Designing a minibinder against a HigA family antidote protein

An arginine, long and positively charged, stands out on one of the target's helices, close to a leucine and a phenylalanine. The target is a HigA family addiction module antidote protein from Pseudomonadota, possibly just one domain of it, and the binder has 69 residues. All structures and binding effects here come from computation, and none has been measured in a laboratory.

Target sequence: MATVAHHPGEVLAQQLEAVGVSPTELARQLDVPANRITQIVKGKRGITGDSALRLAHWFGNEPHFWMDLQARYDLNLAEAESGQAIRALPTGPSARRHKTNKHVQGA

Starting binder: QFSISSVRRFFGPRNFRTMTREELEQLLRESREFLRRMRADPRSDEEDIEIMRNYIRLMIRQLRRLAAQ

Modelled complex:
């Protein structure tokens, strides 16, 4: 079972707390509507590429830091919702082999 | 063992801007040691490692602000 990652807004909120900046003040400094940042920190809005670029500029880190948090959250959420059903679907031609690499003799 | 709750517990509700230079330097040393242990533990989550690195970056930025006063 995969560990459920926290919403990236939780990480953003914690980092803002550490530097004493409110979500509303950050939104003003980023030149975006206040609800974009407040909804991200509440877990109601995901981080888009535009948001990741603005956050990375402000924090002095890489845009992929924020995008990787979002991607992991999205995959963990999808796994929790649909993972069992997805694993029952067929795979590409070479995937007929057993997961334990058990020999499947054709030759 | 090293999760986002462990990183949050390590820092608590601290505000780096209210710390003295000496306090922040000590916290930075402790944070770097914590990061080394996280990287050495195969159970550590890469996401937690990157979050920890971002905290360290924020501490270094604050120390640079203090040095410029």
């Amino acid at each position: 079972m995969a560990t459920v990652a926290h919403h990236p807004g939780e990480v953003l909120a914690q980092q803002l707390e550490a530097v004493g900046v409110s979500p509303t003040e950050l939104a003003r400094q980023l030149d975006v509507p206040a609800n974009r940042i407040t909804q991200i920190v509440k877990g109601k809005r995901g981080i888009t590429g535009d948001s990741a670029l603005r956050l990375a500029h402000w924090f002095g880190n890489e845009p992929h830091f924020w995008m990787d948090l979002q991607a992991r959250y999205d995959l963990n959420l999808a796994e929790a919702e649909s993972g069992q059903a997805i694993r029952a679907l067929p795979t590409g031609p070479s995937a007929r082999r057993h997961k334990t690499n058990k020999h499947v003799q054709g030759a | 063992q090293f999760s986002i709750s462990s990183v949050r517990r390590f820092f608590g509700p601290r505000n780096f801007r209210t710390m003295t230079r000496e306090e922040l330097e000590q916290l930075l040393r402790e944070s770097r040691e914590f990061l080394r242990r996280m990287r050495a533990d195969p159970r550590s989550d890469e996401e937690d490692i990157e979050i920890m690195r971002n905290y360290i970056r924020l501490m270094i930025r604050q120390l640079r602000r203090l040095a410029a006063q």

At the start, binder helix 3 lies across target Val11, Gln15, Phe59 and Phe65, while binder Asp45 and Glu47 form salt bridges with that arginine, Arg72. Helix 1 and the loop after it also reach the target. Each trial makes one or more swaps in the parent, the best design so far. From here on, residues are the binder's unless marked as the target's.

Trial 1. Q: What does I4K do in helix 1? A: Predicted binding stays about the same, and the parent is kept. Neither isoleucine nor lysine holds a steady contact with the target, which may be why the added charge matters so little.

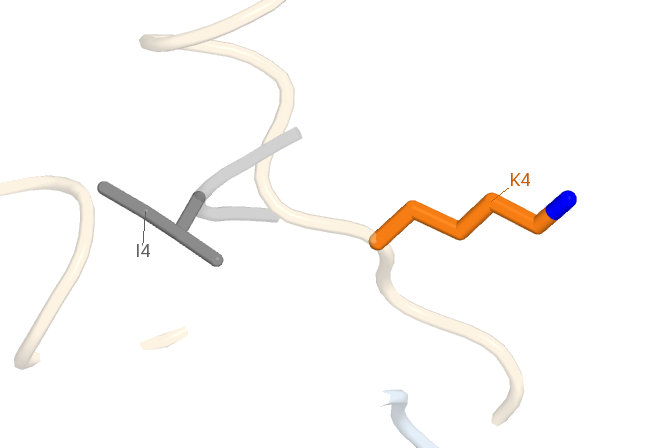
I4K, with no target residue near enough to draw; close-ups show old side chains in gray, new ones in orange and target residues in blue. In every panel, a dashed line is a polar contact in that particular model; the description keeps to bonds found in a majority of the models.

Trial 2. Q: How does R57Y fare in helix 3? A: It is predicted to weaken binding greatly and is dropped. Arg57 hydrogen-bonds to the backbone of target Gly60 and rests against target Asn61. A stiff ring may be unable to replace that flexible, charged reach, though the variant has no reliable pose to inspect.

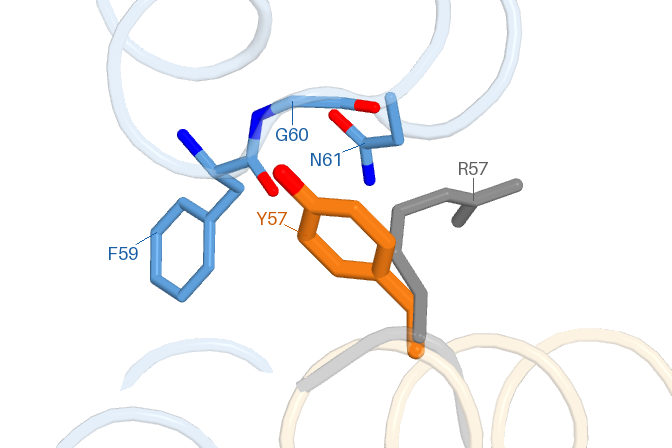
R57Y laid onto the parent's pose, beside target Phe59, Gly60 and Asn61.

Trial 3. Q: What follows from R8Y+L58M, in helices 1 and 3? A: The pair is predicted to weaken binding sharply, so the parent stays. Arg8 lies against target Gln14 and forms a salt bridge with target Glu17, while Leu58 nestles among target Gln15, Val19 and Phe59. The variant cannot be placed with confidence, and either swap could be responsible.

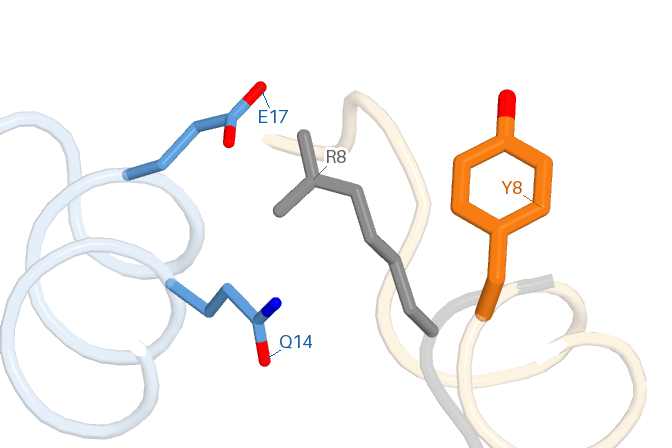
R8Y laid onto the parent's pose, near target Gln14 and Glu17.

Trial 4. Q: What about F11M+N54Q, also in helices 1 and 3? A: Together they are predicted to strengthen binding, and this design becomes the parent. Met11 settles against target Gln14, whereas Phe11 has no steady contact. The longer Gln54 keeps the hydrogen bond to target Asn61 and packs against target Gln15, Asn61 and Phe65, but gives up Asn54's hydrogen bond to target Gln15. Arg8 shifts from target Gln14 to Glu10, and Tyr55 loses its packing. Methionine's flexible reach may help, but neither swap is tested alone.

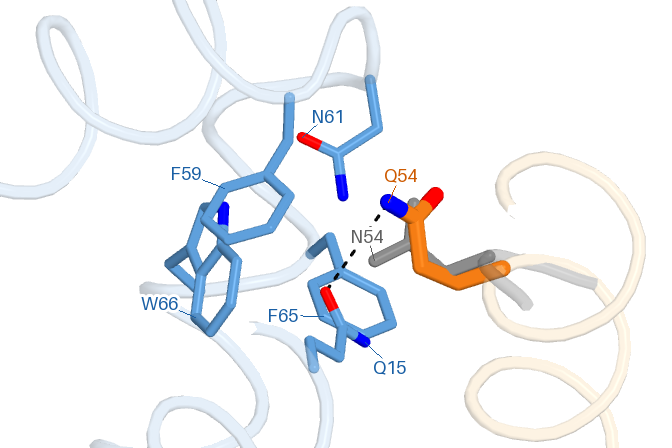
N54Q among target Gln15, Phe59, Asn61, Phe65 and Trp66.

Trial 5. Q: What happens with F2S+F16Y, both in loops? A: Binding is predicted to weaken a great deal, and both are discarded. In the parent, Phe2 touches target Thr3, and Phe16 both leans on target Ala18 and shares a backbone hydrogen bond with it. Losing one ring or adding a hydroxyl to the other could be costly, but no dependable pose emerges.

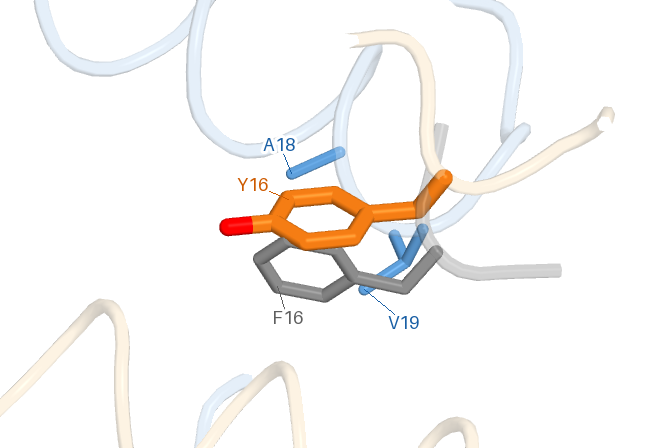
F16Y beside target Ala18 and Val19.

Trial 6. Q: How does M11Q compare in helix 1? A: This swap is predicted to weaken binding severely, so Met11 stays. Methionine packs against target Gln14, and the glutamine variant finds no trustworthy pose. The two side chains are similar in length, which suggests that nonpolar character matters here.

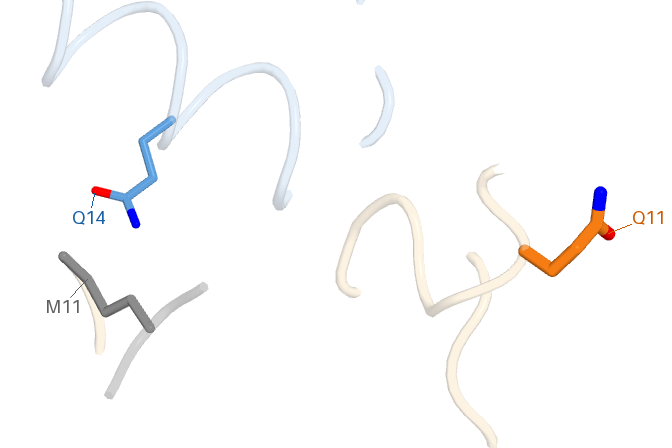
M11Q laid onto the parent's pose, next to target Gln14.

Trial 7. Q: What comes of R8H+L58P? A: The combination is predicted to weaken binding greatly and is set aside. The parent's Arg8 contacts target His6 and forms a salt bridge with target Glu10, which a shorter, mostly neutral histidine is unlikely to keep. Proline may disrupt helix 3 where Leu58 meets target Val19 and Phe59. With the pose uncertain, both explanations remain inferences.

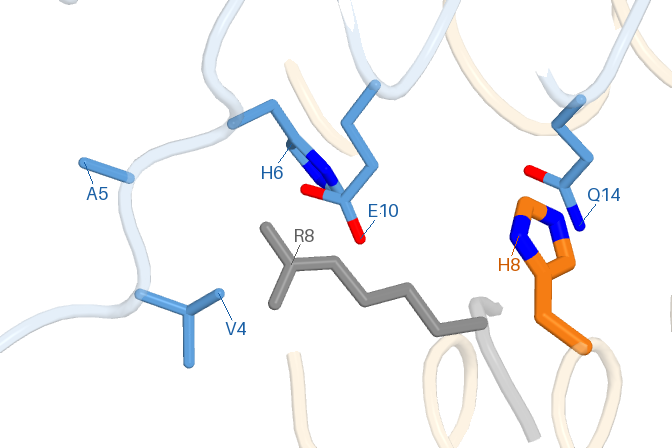
R8H laid onto the parent's pose, near target His6, Glu10 and Gln14.

Trial 8. Q: And N15E+L58V, in a loop and helix 3? A: They are predicted to weaken binding by a wide margin, leaving the parent in place. Asn15 only grazes target Glu17 through Gly20, and a glutamate there might be repelled by target Glu17. Valine may be too short to fill Leu58's place. No convincing pose is available to test either idea.

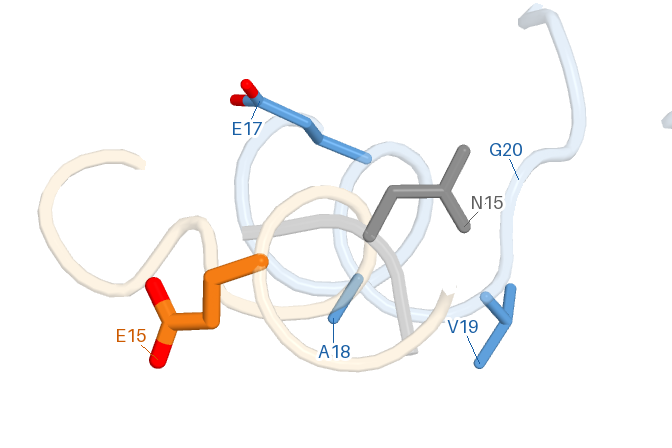
N15E laid onto the parent's pose, alongside target Glu17, Ala18, Val19 and Gly20.

Trial 9. Q: What does E47K+L58Y do within helix 3? A: It is predicted to weaken binding heavily and is not kept. Glu47 packs against target His6, Leu69 and Arg72, forming a salt bridge with the last; Lys47 leaves these to pair with target Asp68. Tyr58 keeps leucine's neighbors and adds a hydrogen bond to target Gln15, while Asp48 and Ile51 lose target His6. The new polar contacts apparently fail to repay the losses.

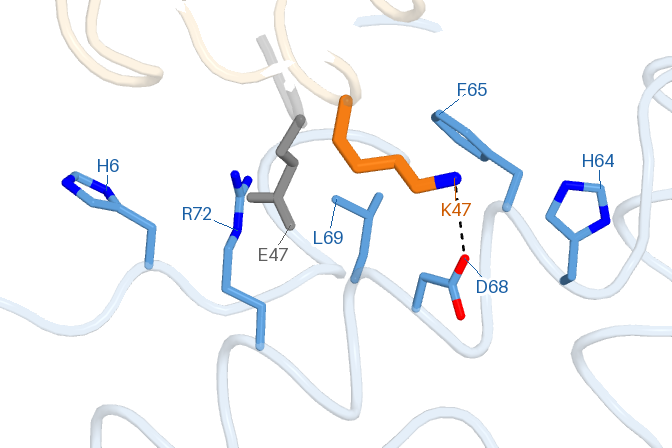
E47K with target His6, Phe65, Asp68, Leu69 and Arg72.

Trial 10. Q: How does I4L fare in helix 1? A: Leucine is predicted to strengthen binding and passes into the new parent. Ile4 just brushes target Val4, whereas Leu4 packs against target His6. Asp48 and Ile51 let go of that histidine, Asp48 gains a salt bridge with target Arg72, and Glu47 reaches target Asp68. Moving the side chain's branch point outward seems to improve the fit nearby.

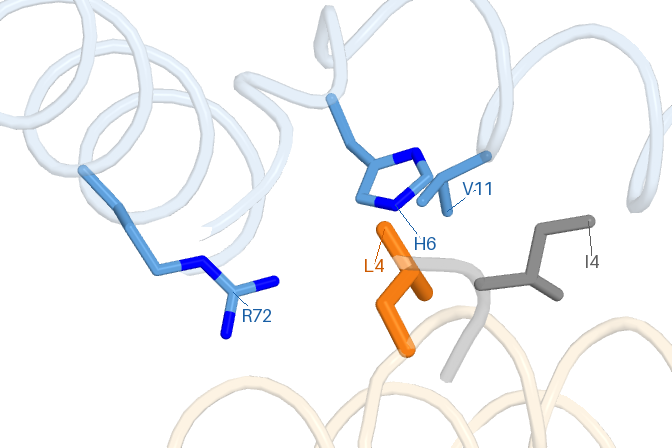
I4L with the old binder laid onto the new pose, near target His6, Val11 and Arg72.

Trial 11. Q: What is the effect of R57V? A: It is predicted to weaken binding, so arginine remains. In this parent Arg57 only skims target Asn61, and Val57 has no steady contact. So small a difference hardly explains the result, although valine's poor suitability for helices may contribute.

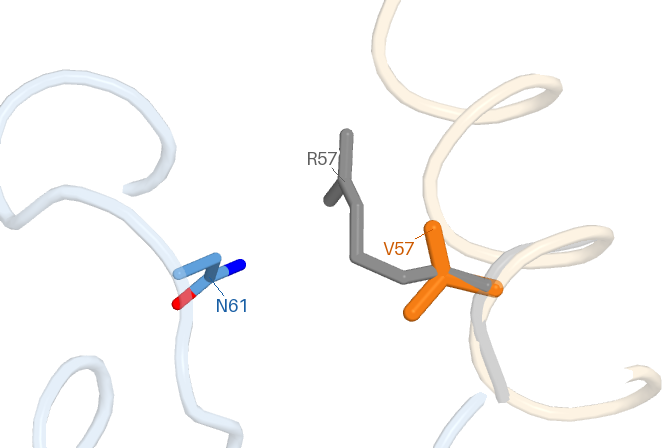
R57V near target Asn61.

Trial 12. Q: What does L4M bring? A: Methionine is predicted to weaken binding, and Leu4 is retained. Met4 still packs against target His6 and adds target Val4, but Asp48 and Ile51 return to that histidine. Asp48 loses its salt bridge with target Arg72, and Glu47 loses target Asp68. This reversal of trial 10 suggests that leucine's particular shape matters.

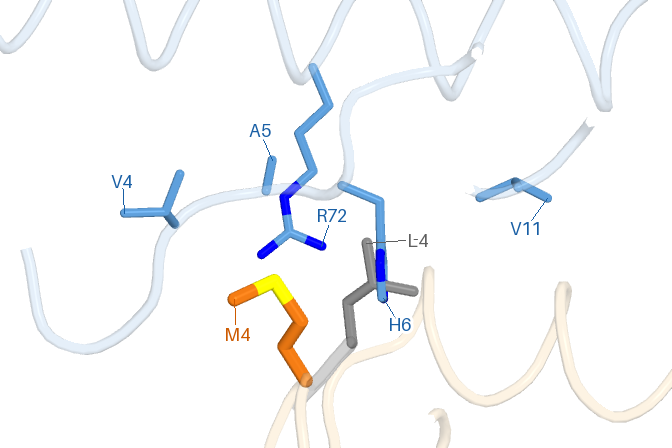
L4M among target Val4, Ala5, His6, Val11 and Arg72.

Trial 13. Q: What happens with R14Q, in the loop after helix 1? A: It is predicted to weaken binding markedly and is dropped. Both residues make the same backbone hydrogen bond to target Ala18, so the local contact offers no explanation. Farther away, Met11, Glu47 and Asp48 lose their respective contacts with target Gln14, Asp68 and Arg72. The positive charge may help indirectly.

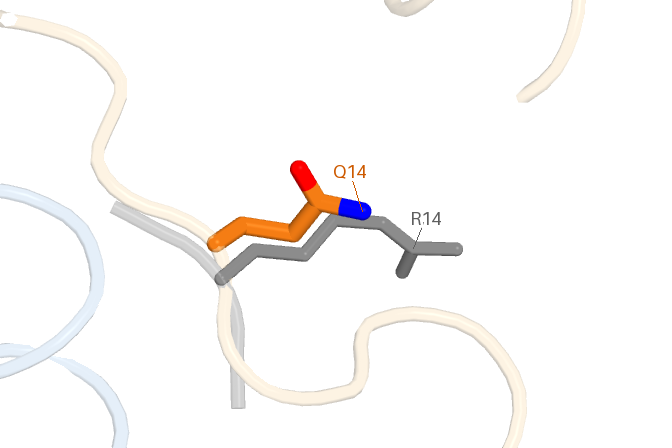
R14Q, with no target residue close enough to draw.

Trial 14. Q: How about R8K+F16I+D45T, in helix 1 and two loops? A: The trio is predicted to weaken binding substantially, and the parent stands. Lys8 touches target Gln14 and lacks Arg8's salt bridge with target Glu10. Ile16 preserves the contacts with target Ala18, while Thr45 reduces a salt bridge with target Arg72 to a hydrogen bond. Glu47 picks up a bridge to that arginine, but Met11 and Arg14 lose contacts. The altered charge pairs may matter, though no swap is isolated.

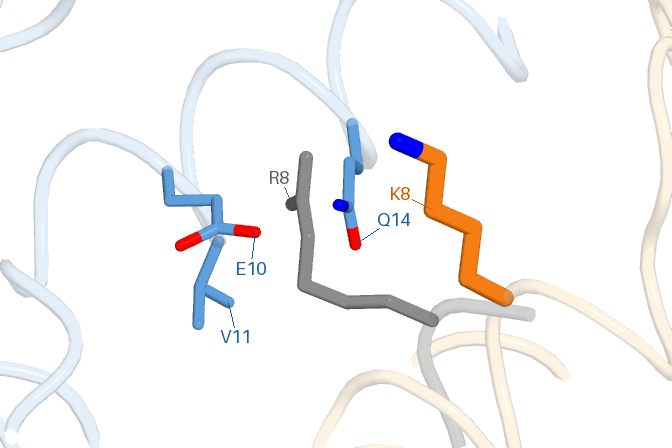
R8K beside target Glu10, Val11 and Gln14.

Trial 15. Q: What results from S5V+R14K+E50Q? A: Predicted binding is essentially unchanged, and the parent carries on. Val5, like serine, grazes target His6; Lys14 keeps the backbone bond to target Ala18; and Gln50 rests on target Phe65 as glutamate does. Lysine's apparent tolerance fits a role for positive charge at position 14, though the swaps could offset one another.

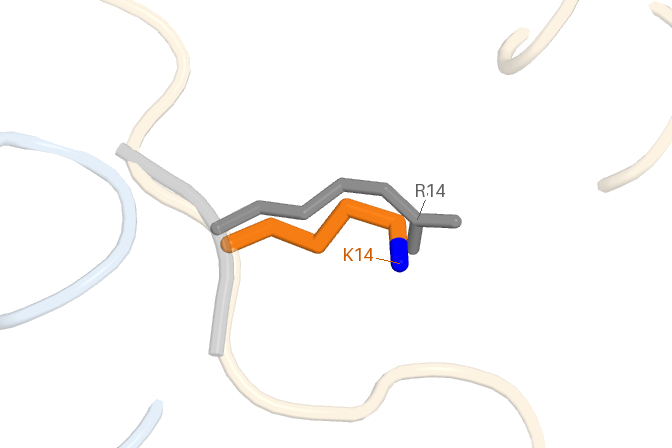
R14K, with no target residue within drawing range.

Trial 16. Q: What does R8F+P13G+E47L do? A: It is predicted to strengthen binding greatly and becomes the parent. Phe8 gives up the salt bridge with target Glu10 and spreads across target Glu10, Val11 and Gln14. Leu47 packs against target Asp68, Leu69 and Arg72, as Glu47 does, but without a negative charge beside the aspartate. Gly13, like proline, scarcely reaches the target, and Gln54 loses target Phe65. Better nonpolar packing is a plausible cause, but the credit belongs to the set.

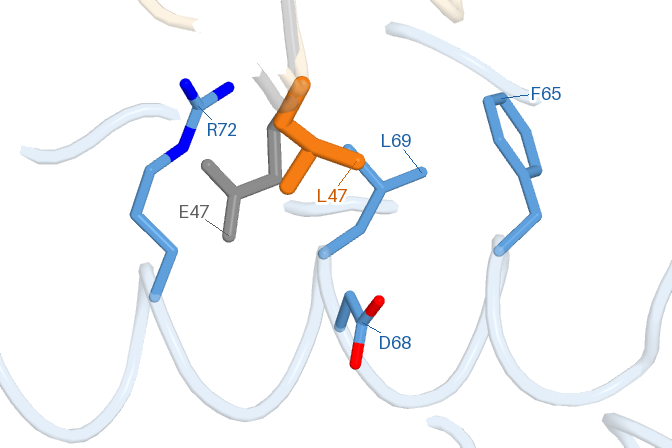
E47L against target Phe65, Asp68, Leu69 and Arg72.

Trial 17. Q: How does E46H fare in helix 3? A: It leaves predicted binding about level and is not adopted. Neither side chain has a steady target contact, which fits the indifferent result, although neighboring Asp45 gains some packing against target Arg72.

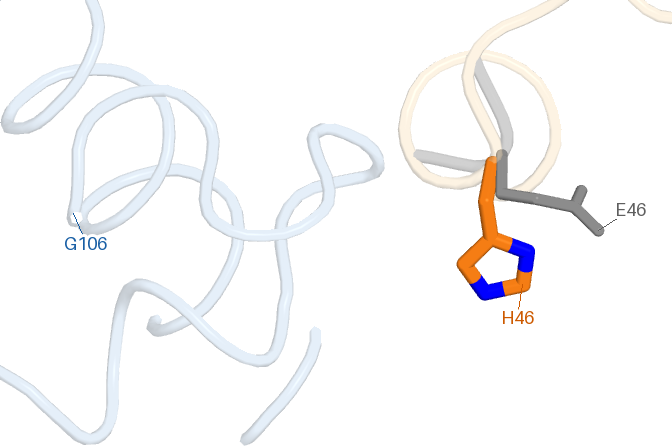
E46H with target Gly106.

Trial 18. Q: What follows from L4N+L47R+I51E? A: These swaps are predicted to weaken binding sharply, and none is kept. Asn4 loses leucine's contact with target His6. Arg47 leaves target Leu69 and brings a like charge close to target Arg72. Glu51 also loses target Leu69 and sets a charge against target Val11 and Phe65. New hydrogen bonds elsewhere apparently cannot compensate for putting polar groups on nonpolar surfaces.

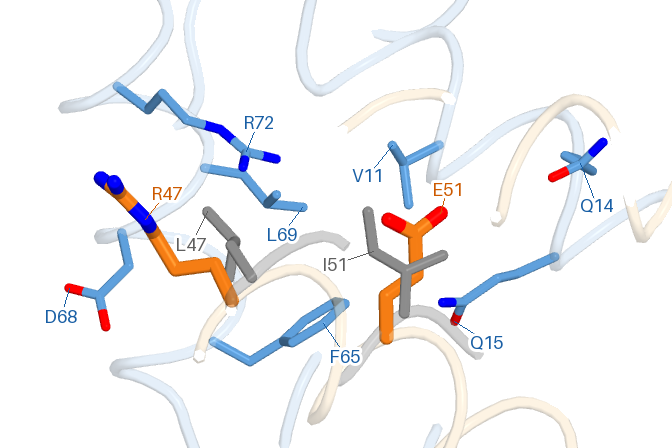
L47R+I51E among target Val11, Phe65, Asp68, Leu69 and Arg72.

Trial 19. Q: What comes of D45S+L47Y? A: Binding is predicted to weaken greatly, so the parent is retained. Ser45 hardly reaches target Arg72, and aspartate's salt bridge is gone. The bulkier Tyr47 keeps target Asp68 and Arg72 but misses Leu69, and Met11 loses target Gln14. These losses may outweigh the contacts gained by Arg17, Gln54 and Tyr55.

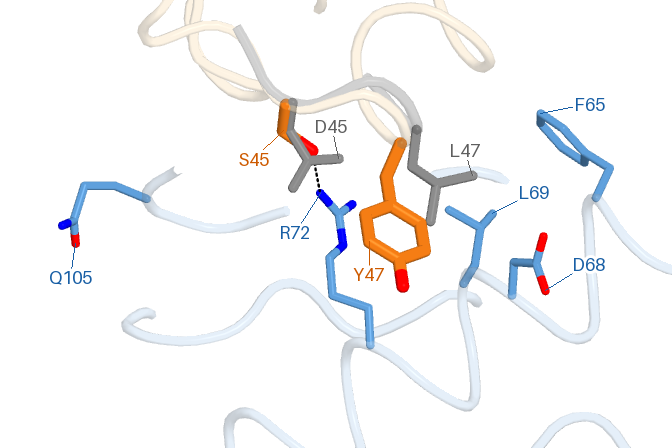
L47Y+D45S near target Phe65, Asp68, Leu69 and Arg72.

The best design comes from trial 16 and carries I4L+R8F+F11M+P13G+E47L+N54Q. Its interface is modelled with confidence, and it is predicted to bind far more strongly than the starting binder.

Final binder: QFSLSSVFRFMGGRNFRTMTREELEQLLRESREFLRRMRADPRSDELDIEIMRQYIRLMIRQLRRLAAQ

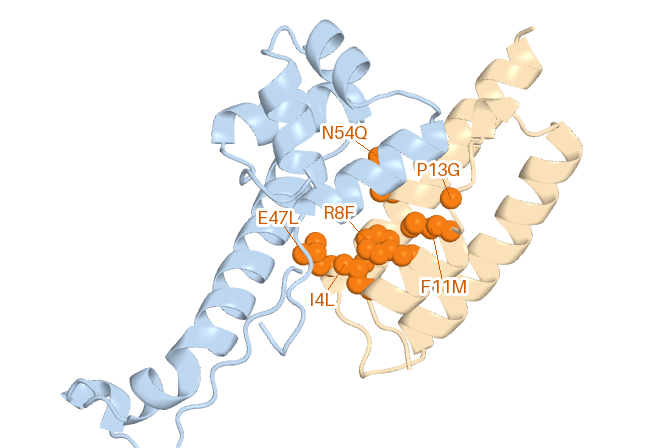
The final complex, with the target in pale blue, the binder in pale orange and side chains that differ from the start as orange spheres.

What does this target want? The predictions favor a nonpolar face built from two helices. Helix 1 supplies Leu4 against target His6, Phe8 across target Glu10, Val11 and Gln14, and Met11 against target Gln14. Helix 3 supplies Leu47 at target Leu69, Ile51 at target Val11 and Phe65, and Leu58 at target Val19 and Phe59. Single swaps support Leu4 and Met11; the evidence for the others comes from combinations.

Around this face, the favored design places acidic Asp45 and Asp48 at target Arg72, Gln54 beside target Asn61, and Arg61 at the backbone of target Phe59 and Gly60. Phe16 holds target Ala18 through both packing and a backbone hydrogen bond. The predictions also favor arginine at position 57 and a positive side chain at 14, despite their modest direct contacts.

Glutamine at 11 or 14, methionine at 4, and tyrosine or valine at 57 are each predicted to weaken binding. More tentatively, the predictions argue against positive charge at 47, negative charge at 51, removing the acid at 45 and replacing Leu58.